The site on this protein adenylyltransferase from Methanospirillum poses an awkward chemical problem: it is mostly helix surface, with hydrophobic and aromatic side chains lying among charged and polar ones. A nanobody has to cover the greasy parts without stranding the polar groups. All structures and binding outcomes here were computed, and none came from an assay.

Target sequence: MTSAIKSEEIFSTLHHSLNVVKERYHVDKLALFGSRARGDAHDDSDIDILVDFAPGADLLDLSGLKLYYEDIFGRTVDVVPRRAIRQELREAILADAIEI

Starting nanobody: QVQLQESGGGSVQAGGSLTLSCAASGYTSSIIEMGWFRQAPGKENEGVAAIITPISRTTYADSVKGRFTISRDNAKDTVYLRMNSLKPEDTAIYYCASSPIPRGLSGGYDYWGQGTQVTVSS

Predicted starting complex, target first:
């Protein structure tokens, strides 16, 4: 059963963890996007994180970052690299994104 | 570099209550989880309760569920363990721990306090 998580708690978590994930997973920048960023999420909505990776990052960094936040939030977290956004979705995602 | 200081330990009779505090200092902005652990004489260290601090998500050992409550002060880098309905088997040194990574009750936390004694007499 999924616990309710408020958007402000998500933002706080991303801010607190930013330095850790930069060091451990070669993260440059994080943003929240999707329904959580728009403010129309339900308590059990997915958490969608947009990531810019620093040079040298690999697929282990992506999977590690996903697992790190899933451990923290206790639910599915979608981590999407900025350069992996499909062309037809790019404008909508970037319009809603809130930088951390 | 995180420092942790426990307080609130002492002696009580069975059925009594105590509240432990753990004050964190130093680079506290890196803390994602804080936990309470205990070690009774002749026994291994065991996890008691843990909290993912930014979202206040809690985990408890089965042996204390319903009797102990972990909480934090939103304005301070302090967590508490409220222990009710204490039993002689709760007698132990209680340790506070912190980590920038979720660890739950399994141990492996990065920073530890010196411990505070809790003694529950029958």
């Amino acid at each position: 059963m999924t616990s309710a998580i408020k958007s402000e708690e998500i933002f706080s978590t991303l801010h607190h963890s930013l330095n850790v994930v930069k060091e451990r997973y070669h993260v440059d920048k994080l943003a929240l996007f999707g329904s959580r960023a728009r403010g129309d999420a339900h308590d059990d909505s997915d958490i969608d994180i947009l990531v810019d990776f620093a040079p040298g990052a690999d697929l282990l960094d992506l999977s590690g970052l996903k697992l790190y936040y899933e451990d923290i939030f206790g639910r599915t977290v979608d981590v999407v690299p900025r350069r992996a956004i499909r062309q037809e979705l790019r404008e909508a995602i970037l319009a809603d994104a809130i930088e951390i | 570099q995180v420092q942790l200081q426990e307080s609130g330990g002492g002696s009580v009779q069975a059925g009594g209550s105590l509240t432990l505090s753990c004050a964190a200092s130093g680079y506290t902005s890196s803390i994602i989880e804080m936990g309470w652990f205990r070690q009774a004489p002749g026994k291994e260290n065991e996890g008691v309760a843990a909290i993912i601090t930014p979202i206040s998500r809690t985990t408890y050992a089965d042996s204390v569920k319903g009797r102990f409550t972990i909480s934090r002060d939103n304005a301070k880098d302090t967590v508490y363990l409220r222990m009710n309905s204490l039993k002689p088997e709760d007698t132990a040194i209680y340790y506070c721990a912190s980590s920038p990574i979720p660890r739950g009750l399994s141990g492996g936390y990065d920073y530890w306090g010196q411990g505070t004694q809790v003694t529950v007499s029958s």

Numbering runs sequentially along each chain, with no antibody scheme. Each mutant was compared with its parent, the best design up to that point.

The first mutant was Ile32Val in the binder's CDR1, where isoleucine rested against the target's His16 and Ile72. With this substitution, the binder was predicted to grip far more loosely than the parent. No reliable bound arrangement emerged. Valine is just one carbon smaller, so the fit here probably depended on isoleucine's reach.

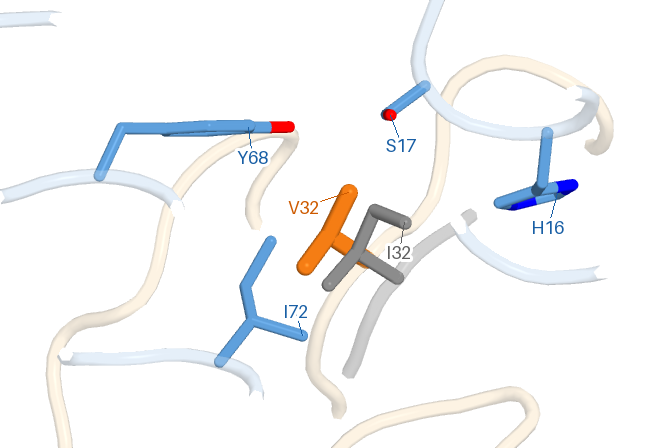
Ile32Val near target His16 and Ile72, with the old side chain gray, the new one orange and target residues blue. In every panel, a dashed line is a polar contact in that particular model; the text follows the consensus of the predictions, so the two can differ.

Tyr27Lys, Ser29Thr and Ile31Leu came together in CDR1. Tyr27 had hydrogen-bonded to the target's Asn19, while the other two only grazed its His16. This mutant was a weaker predicted binder. Lys27 found no steady partner, positions 29 and 31 stayed marginal, and the binder's Ile32 slipped off His16. The missing hydrogen bond may have mattered, though it was not tested alone.

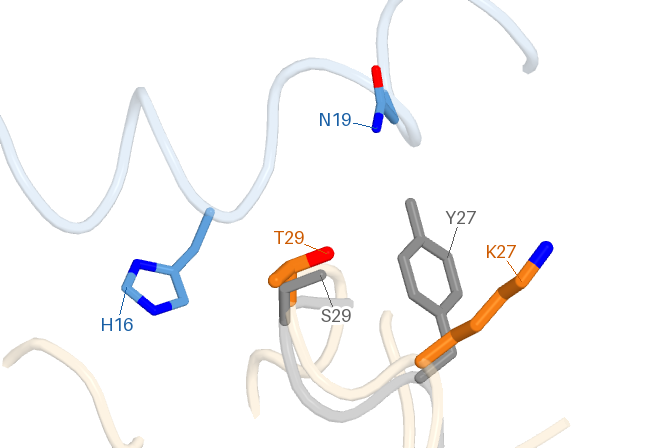
Ser29Thr and Tyr27Lys with target His16 and Asn19.

Ile31Val, Ile32Gln and Ile101Ala replaced the light touch on His16, the contact with His16 and Ile72, and a CDR3 contact with the target's Arg24 and Tyr68, respectively. The mutant badly underperformed the parent in the prediction and could not be placed confidently. Stripping hydrophobic surface from two loops was a plausible cause.

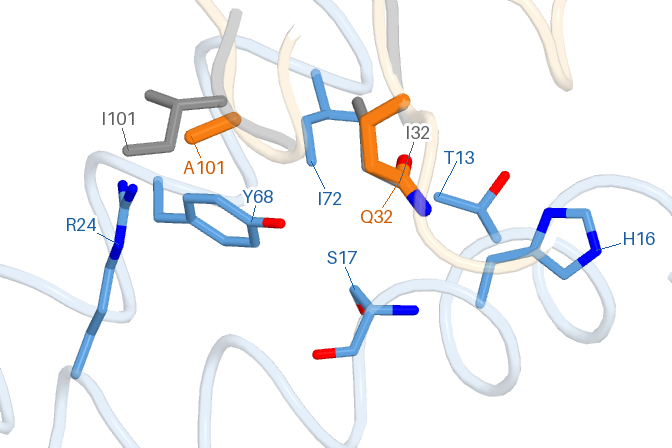
Ile32Gln and Ile101Ala among target His16, Arg24, Tyr68 and Ile72.

Ile32Leu and Ile101Ser revisited two of those positions, along with Ile55Arg in CDR2, where isoleucine lay against the target's Glu9 and Phe73. Predicted affinity fell sharply, and the binding geometry was unresolved. Arginine might seem a match for Glu9, but any benefit was hidden in a mutant that also reshaped one hydrophobic contact and removed another.

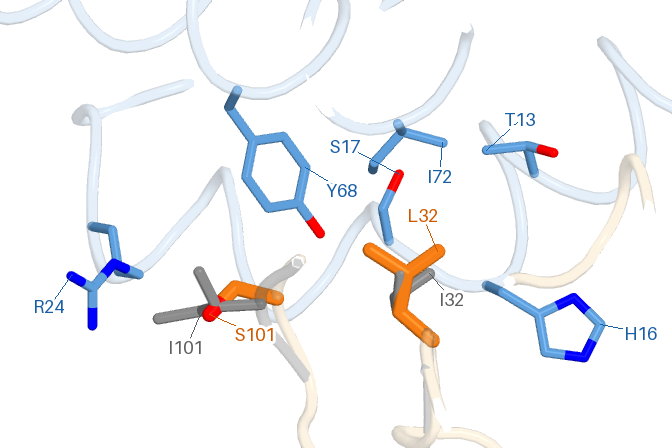
Ile32Leu and Ile101Ser laid onto the parent's pose, near target His16, Arg24, Tyr68 and Ile72.

Next came Ser29Leu, Ile32His and Pro54Met. Ser29 had skimmed His16, Ile32 had met His16 and Ile72, and Pro54 had sat on the target's Thr13. Modelled binding was greatly reduced, with no trustworthy complex. A polar ring at 32 was a reasonable suspect, although the partner substitutions could have contributed.

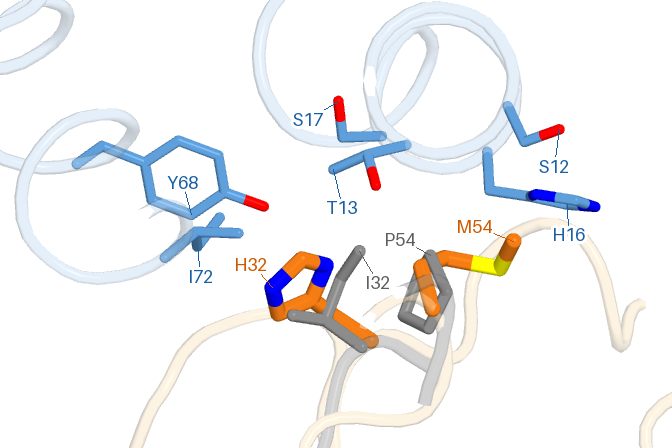
Ile32His and Pro54Met near target Thr13, His16 and Ile72.

Pro100Met changed a CDR3 residue that touched the target's Val20 and hydrogen-bonded through its backbone to Tyr68. It made an equivalent predicted binder, and the parent stayed. Methionine kept both interactions, though Ile32 lost His16. A backbone bond need not depend on side-chain identity, and either residue could offer Val20 a nonpolar surface.

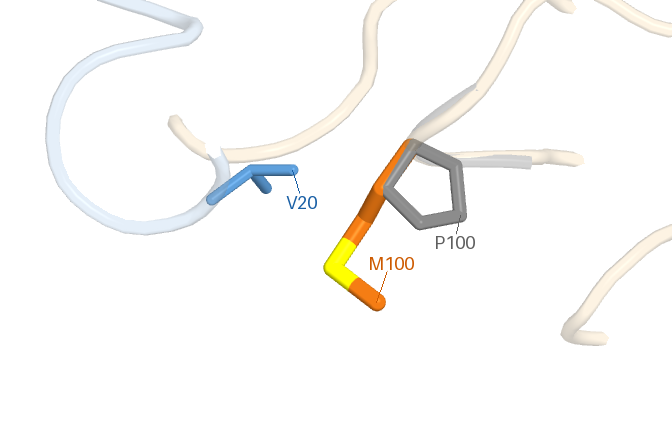
Pro100Met beside target Val20.

Ser30Asp altered a CDR1 serine that just brushed His16. The binder was expected to hold on about as tightly as the parent, so the substitution was not kept. Asp30 settled against Val20 while Ile32 lost His16, perhaps an even trade.

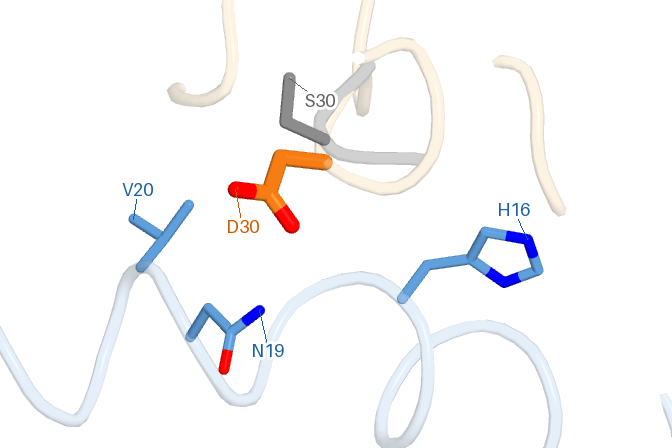
Ser30Asp with target His16, Asn19 and Val20.

Ser29Leu and Ile31Val, both at the fringe of His16, were combined with Pro102Arg, whose proline lay against the target's Tyr68, Asp71 and Ile72. This was an equally effective binder by prediction, leaving the parent in place. Arg102 formed a salt bridge with Asp71 but gave up the other two residues. Leu29 engaged His16, Val31 remained peripheral, and the binder's Ile52 and Pro54 picked up Ile72 and Ser12, respectively. The gains may simply have offset the lost hydrophobic contact.

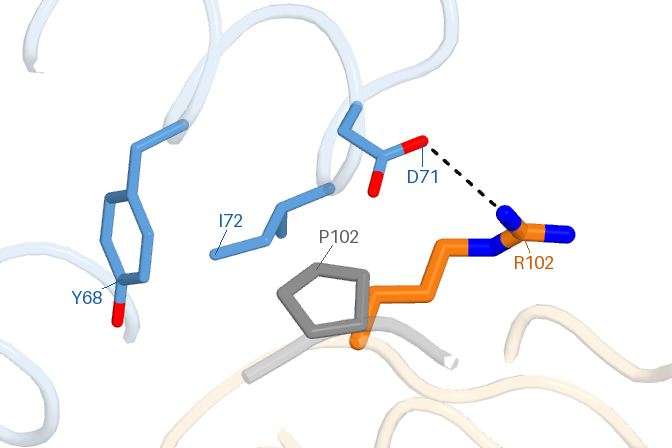
Pro102Arg with target Tyr68, Asp71 and Ile72.

Gly107Leu changed a CDR3 position with no lasting target contact. In the model it performed like the parent and was not adopted. Leucine found no partner either, so its extra surface presumably went unused.

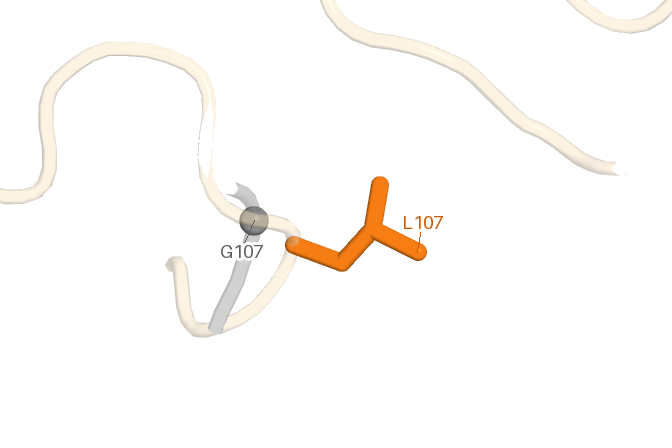
Gly107Leu, with no target residue close enough to draw.

Ile32Thr, Ile52Gln, Ile101Val and Pro102Leu arrived together. The old residues had collectively covered the target's His16, Arg24, Tyr68, Asp71 and Ile72, with Ile52 only just reaching Ile72. Predicted affinity was severely diminished, and no dependable pose remained. Two newly polar side chains beside Ile72 probably suited it poorly, but individual effects could not be separated.

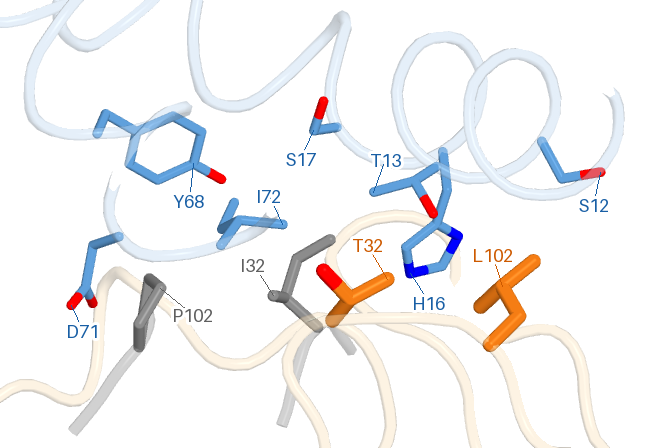
Ile32Thr and Pro102Leu near target His16, Tyr68, Asp71 and Ile72.

Arg57Ile, Pro100Trp and Ile101Phe followed. Arg57 in CDR2 had hydrogen-bonded to the target backbone at Asp71 and Ile72, while the CDR3 pair covered Val20, Arg24 and Tyr68. Computed binding dropped steeply, without a credible docking arrangement. Isoleucine's side chain cannot donate hydrogen bonds, and tryptophan may have crowded the interface, so this said little about Phe101 itself.

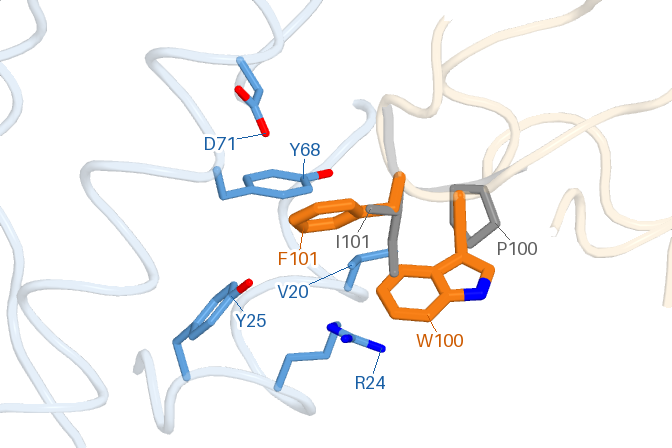
Pro100Trp and Ile101Phe laid onto the parent's pose, near target Val20, Arg24 and Tyr68.

Ile32Tyr, Pro100Lys, Ile101Gln and Pro102Leu replaced the side chains covering the target's His16, Val20, Arg24, Tyr68, Asp71 and Ile72. They made a much poorer predicted binder, whose position was uncertain. Likely liabilities included bulk at 32 and polar groups facing Val20 and Tyr68.

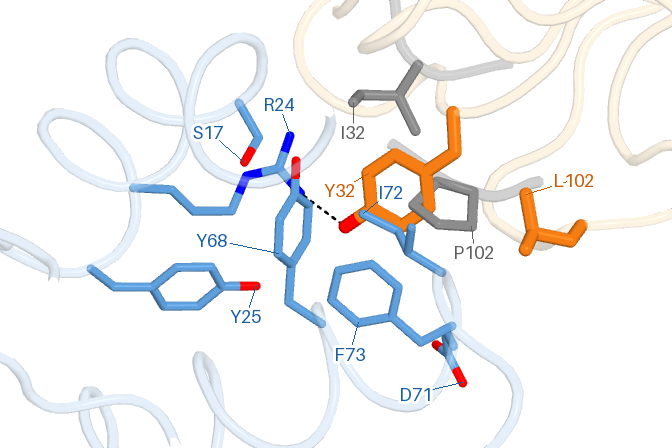
Ile32Tyr and Pro102Leu near target Tyr68, Asp71 and Ile72.

Pro54Phe, Ile55Val and Ile101Tyr changed the contacts with Thr13, with Glu9 and Phe73, and with Arg24 and Tyr68, respectively. This mutant was predicted to grip more tightly and became the parent. Phe54 spread across the target's Ser12, Thr13 and His16, Val55 added Ile5, and Tyr101 added Val20. The binder's Ile52 closed onto Ile72, and Arg57 reached Phe73. Tyr27 lost its Asn19 bond, evidently a dispensable one here, and Ile32 left His16. Broader coverage by the two rings could explain the gain, though no substitution was isolated.

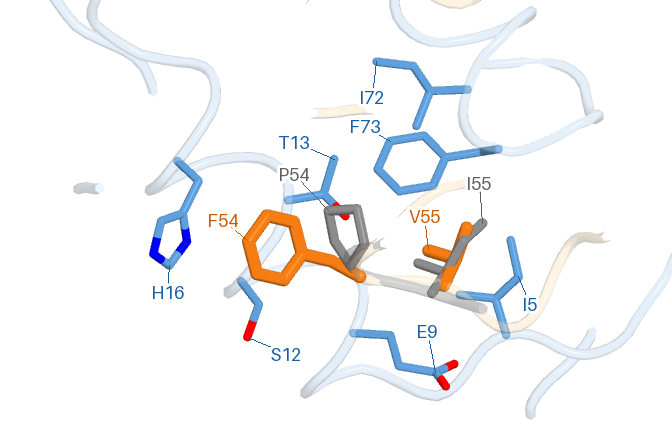
Ile55Val and Pro54Phe near target Ile5, Glu9, Ser12, Thr13, His16 and Phe73.

On that parent, Ile52Tyr, Phe54Leu and Pro102Trp altered the contacts with Ile72, with Ser12, Thr13 and His16, and with Tyr68, Asp71 and Ile72. The result was a far weaker predicted binder with no convincing pose. Two large rings may have crowded Ile72, while leucine offered less flat surface at 54.

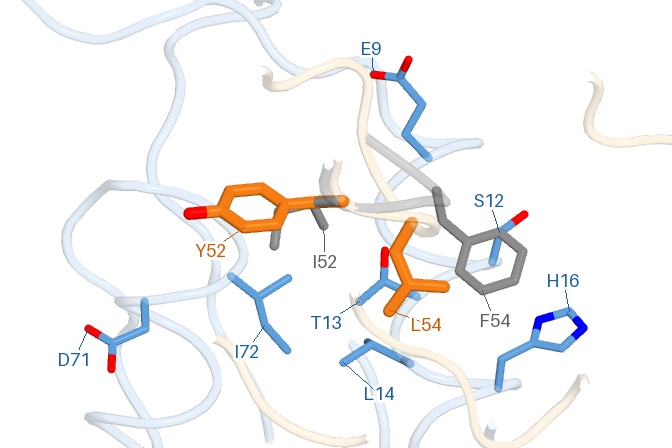
Phe54Leu and Ile52Tyr laid onto the parent's pose, near target Ser12, Thr13, His16 and Ile72.

Ser30Val, Ile32Met, Ile52Met and Arg57His were then combined. Ser30 had been grazing His16 and Val20, both isoleucines touched Ile72, and Ile32 also met the target's Ser17. Arg57 made its backbone bonds and lay along Phe73 and Gly74. The mutant fell far short of the parent in modelled binding and had no well-defined placement. Flexible methionines may have fitted less snugly, and histidine probably lacked arginine's reach.

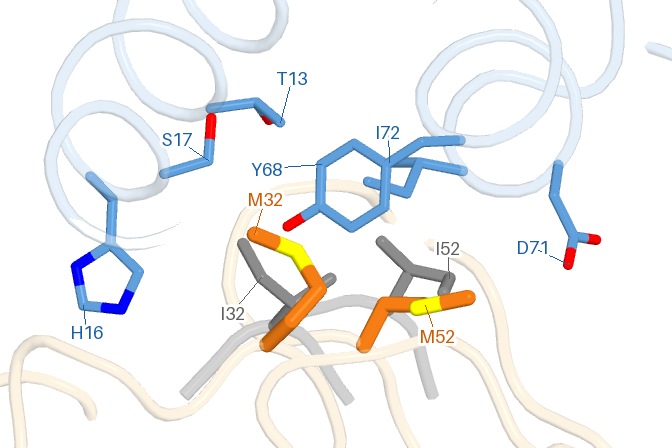
Ile32Met and Ile52Met near target Ser17 and Ile72.

Ser30Asp was tried again, now replacing a serine loosely touching His16 and Val20. Predicted affinity improved, and this mutant became the parent. Asp30 rested against Val20 as before, which did not explain why a charged residue helped. The effect apparently depended on the surrounding design.

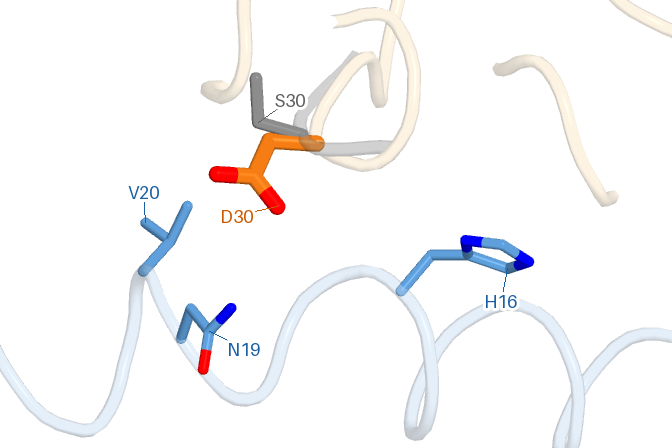
Ser30Asp in the newer parent, with target His16, Asn19 and Val20.

Ser29Asn, Thr58Ile, Tyr101Phe and Gly108Asp came next. Ser29 skimmed His16, Tyr101 now touched Val20 and Tyr68, and the other two had no stable contacts. Predicted binding was enhanced, and all four were kept. Phe101 covered Arg24 as well as Val20 and Tyr68, while Asn29 stayed marginal and Ile58 and Asp108 found no steady partners. The tyrosine hydroxyl thus seemed unnecessary, but the gain could not be assigned to Phe101 alone.

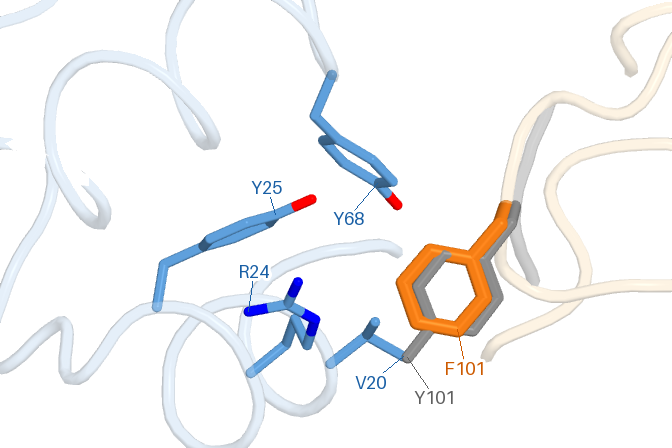
Tyr101Phe among target Val20, Arg24, Tyr25 and Tyr68.

That mutant was the best overall, carrying Ser29Asn, Ser30Asp, Pro54Phe, Ile55Val, Thr58Ile, Ile101Phe and Gly108Asp. It was predicted to bind far better than the starting nanobody, with moderate confidence in the interface.

Final sequence: QVQLQESGGGSVQAGGSLTLSCAASGYTNDIIEMGWFRQAPGKENEGVAAIITFVSRITYADSVKGRFTISRDNAKDTVYLRMNSLKPEDTAIYYCASSPFPRGLSGDYDYWGQGTQVTVSS

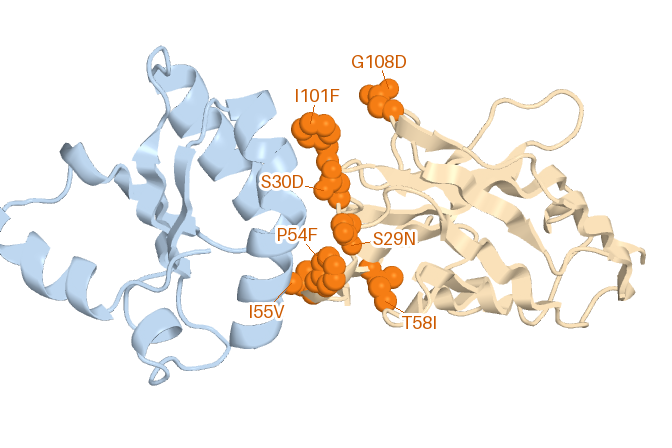
The final complex, with the target pale blue, the binder pale orange and side chains differing from the start as orange spheres.

For this target, the predictions favored hydrophobic cover over Ile72 from binder Ile32, Ile52 and Pro102, and over Val20 and Tyr68 from Pro100 and an aromatic residue at 101. The best designs also placed Phe54 against Ser12 and His16, a compact Val55 by Glu9 and Phe73, and Arg57 within hydrogen-bonding reach of the Ile72 backbone. Asp30 helped in one background only, while Met100, and Arg102 in combination, were merely tolerated.

Above all, the predictions argued against replacing Ile32: every mutant that did so fared far worse, although only valine was tested alone. With less certainty, since the substitutions came in groups, they also disfavored small or polar aliphatic residues at 101, losing Arg57, and crowding Ile72 with large rings.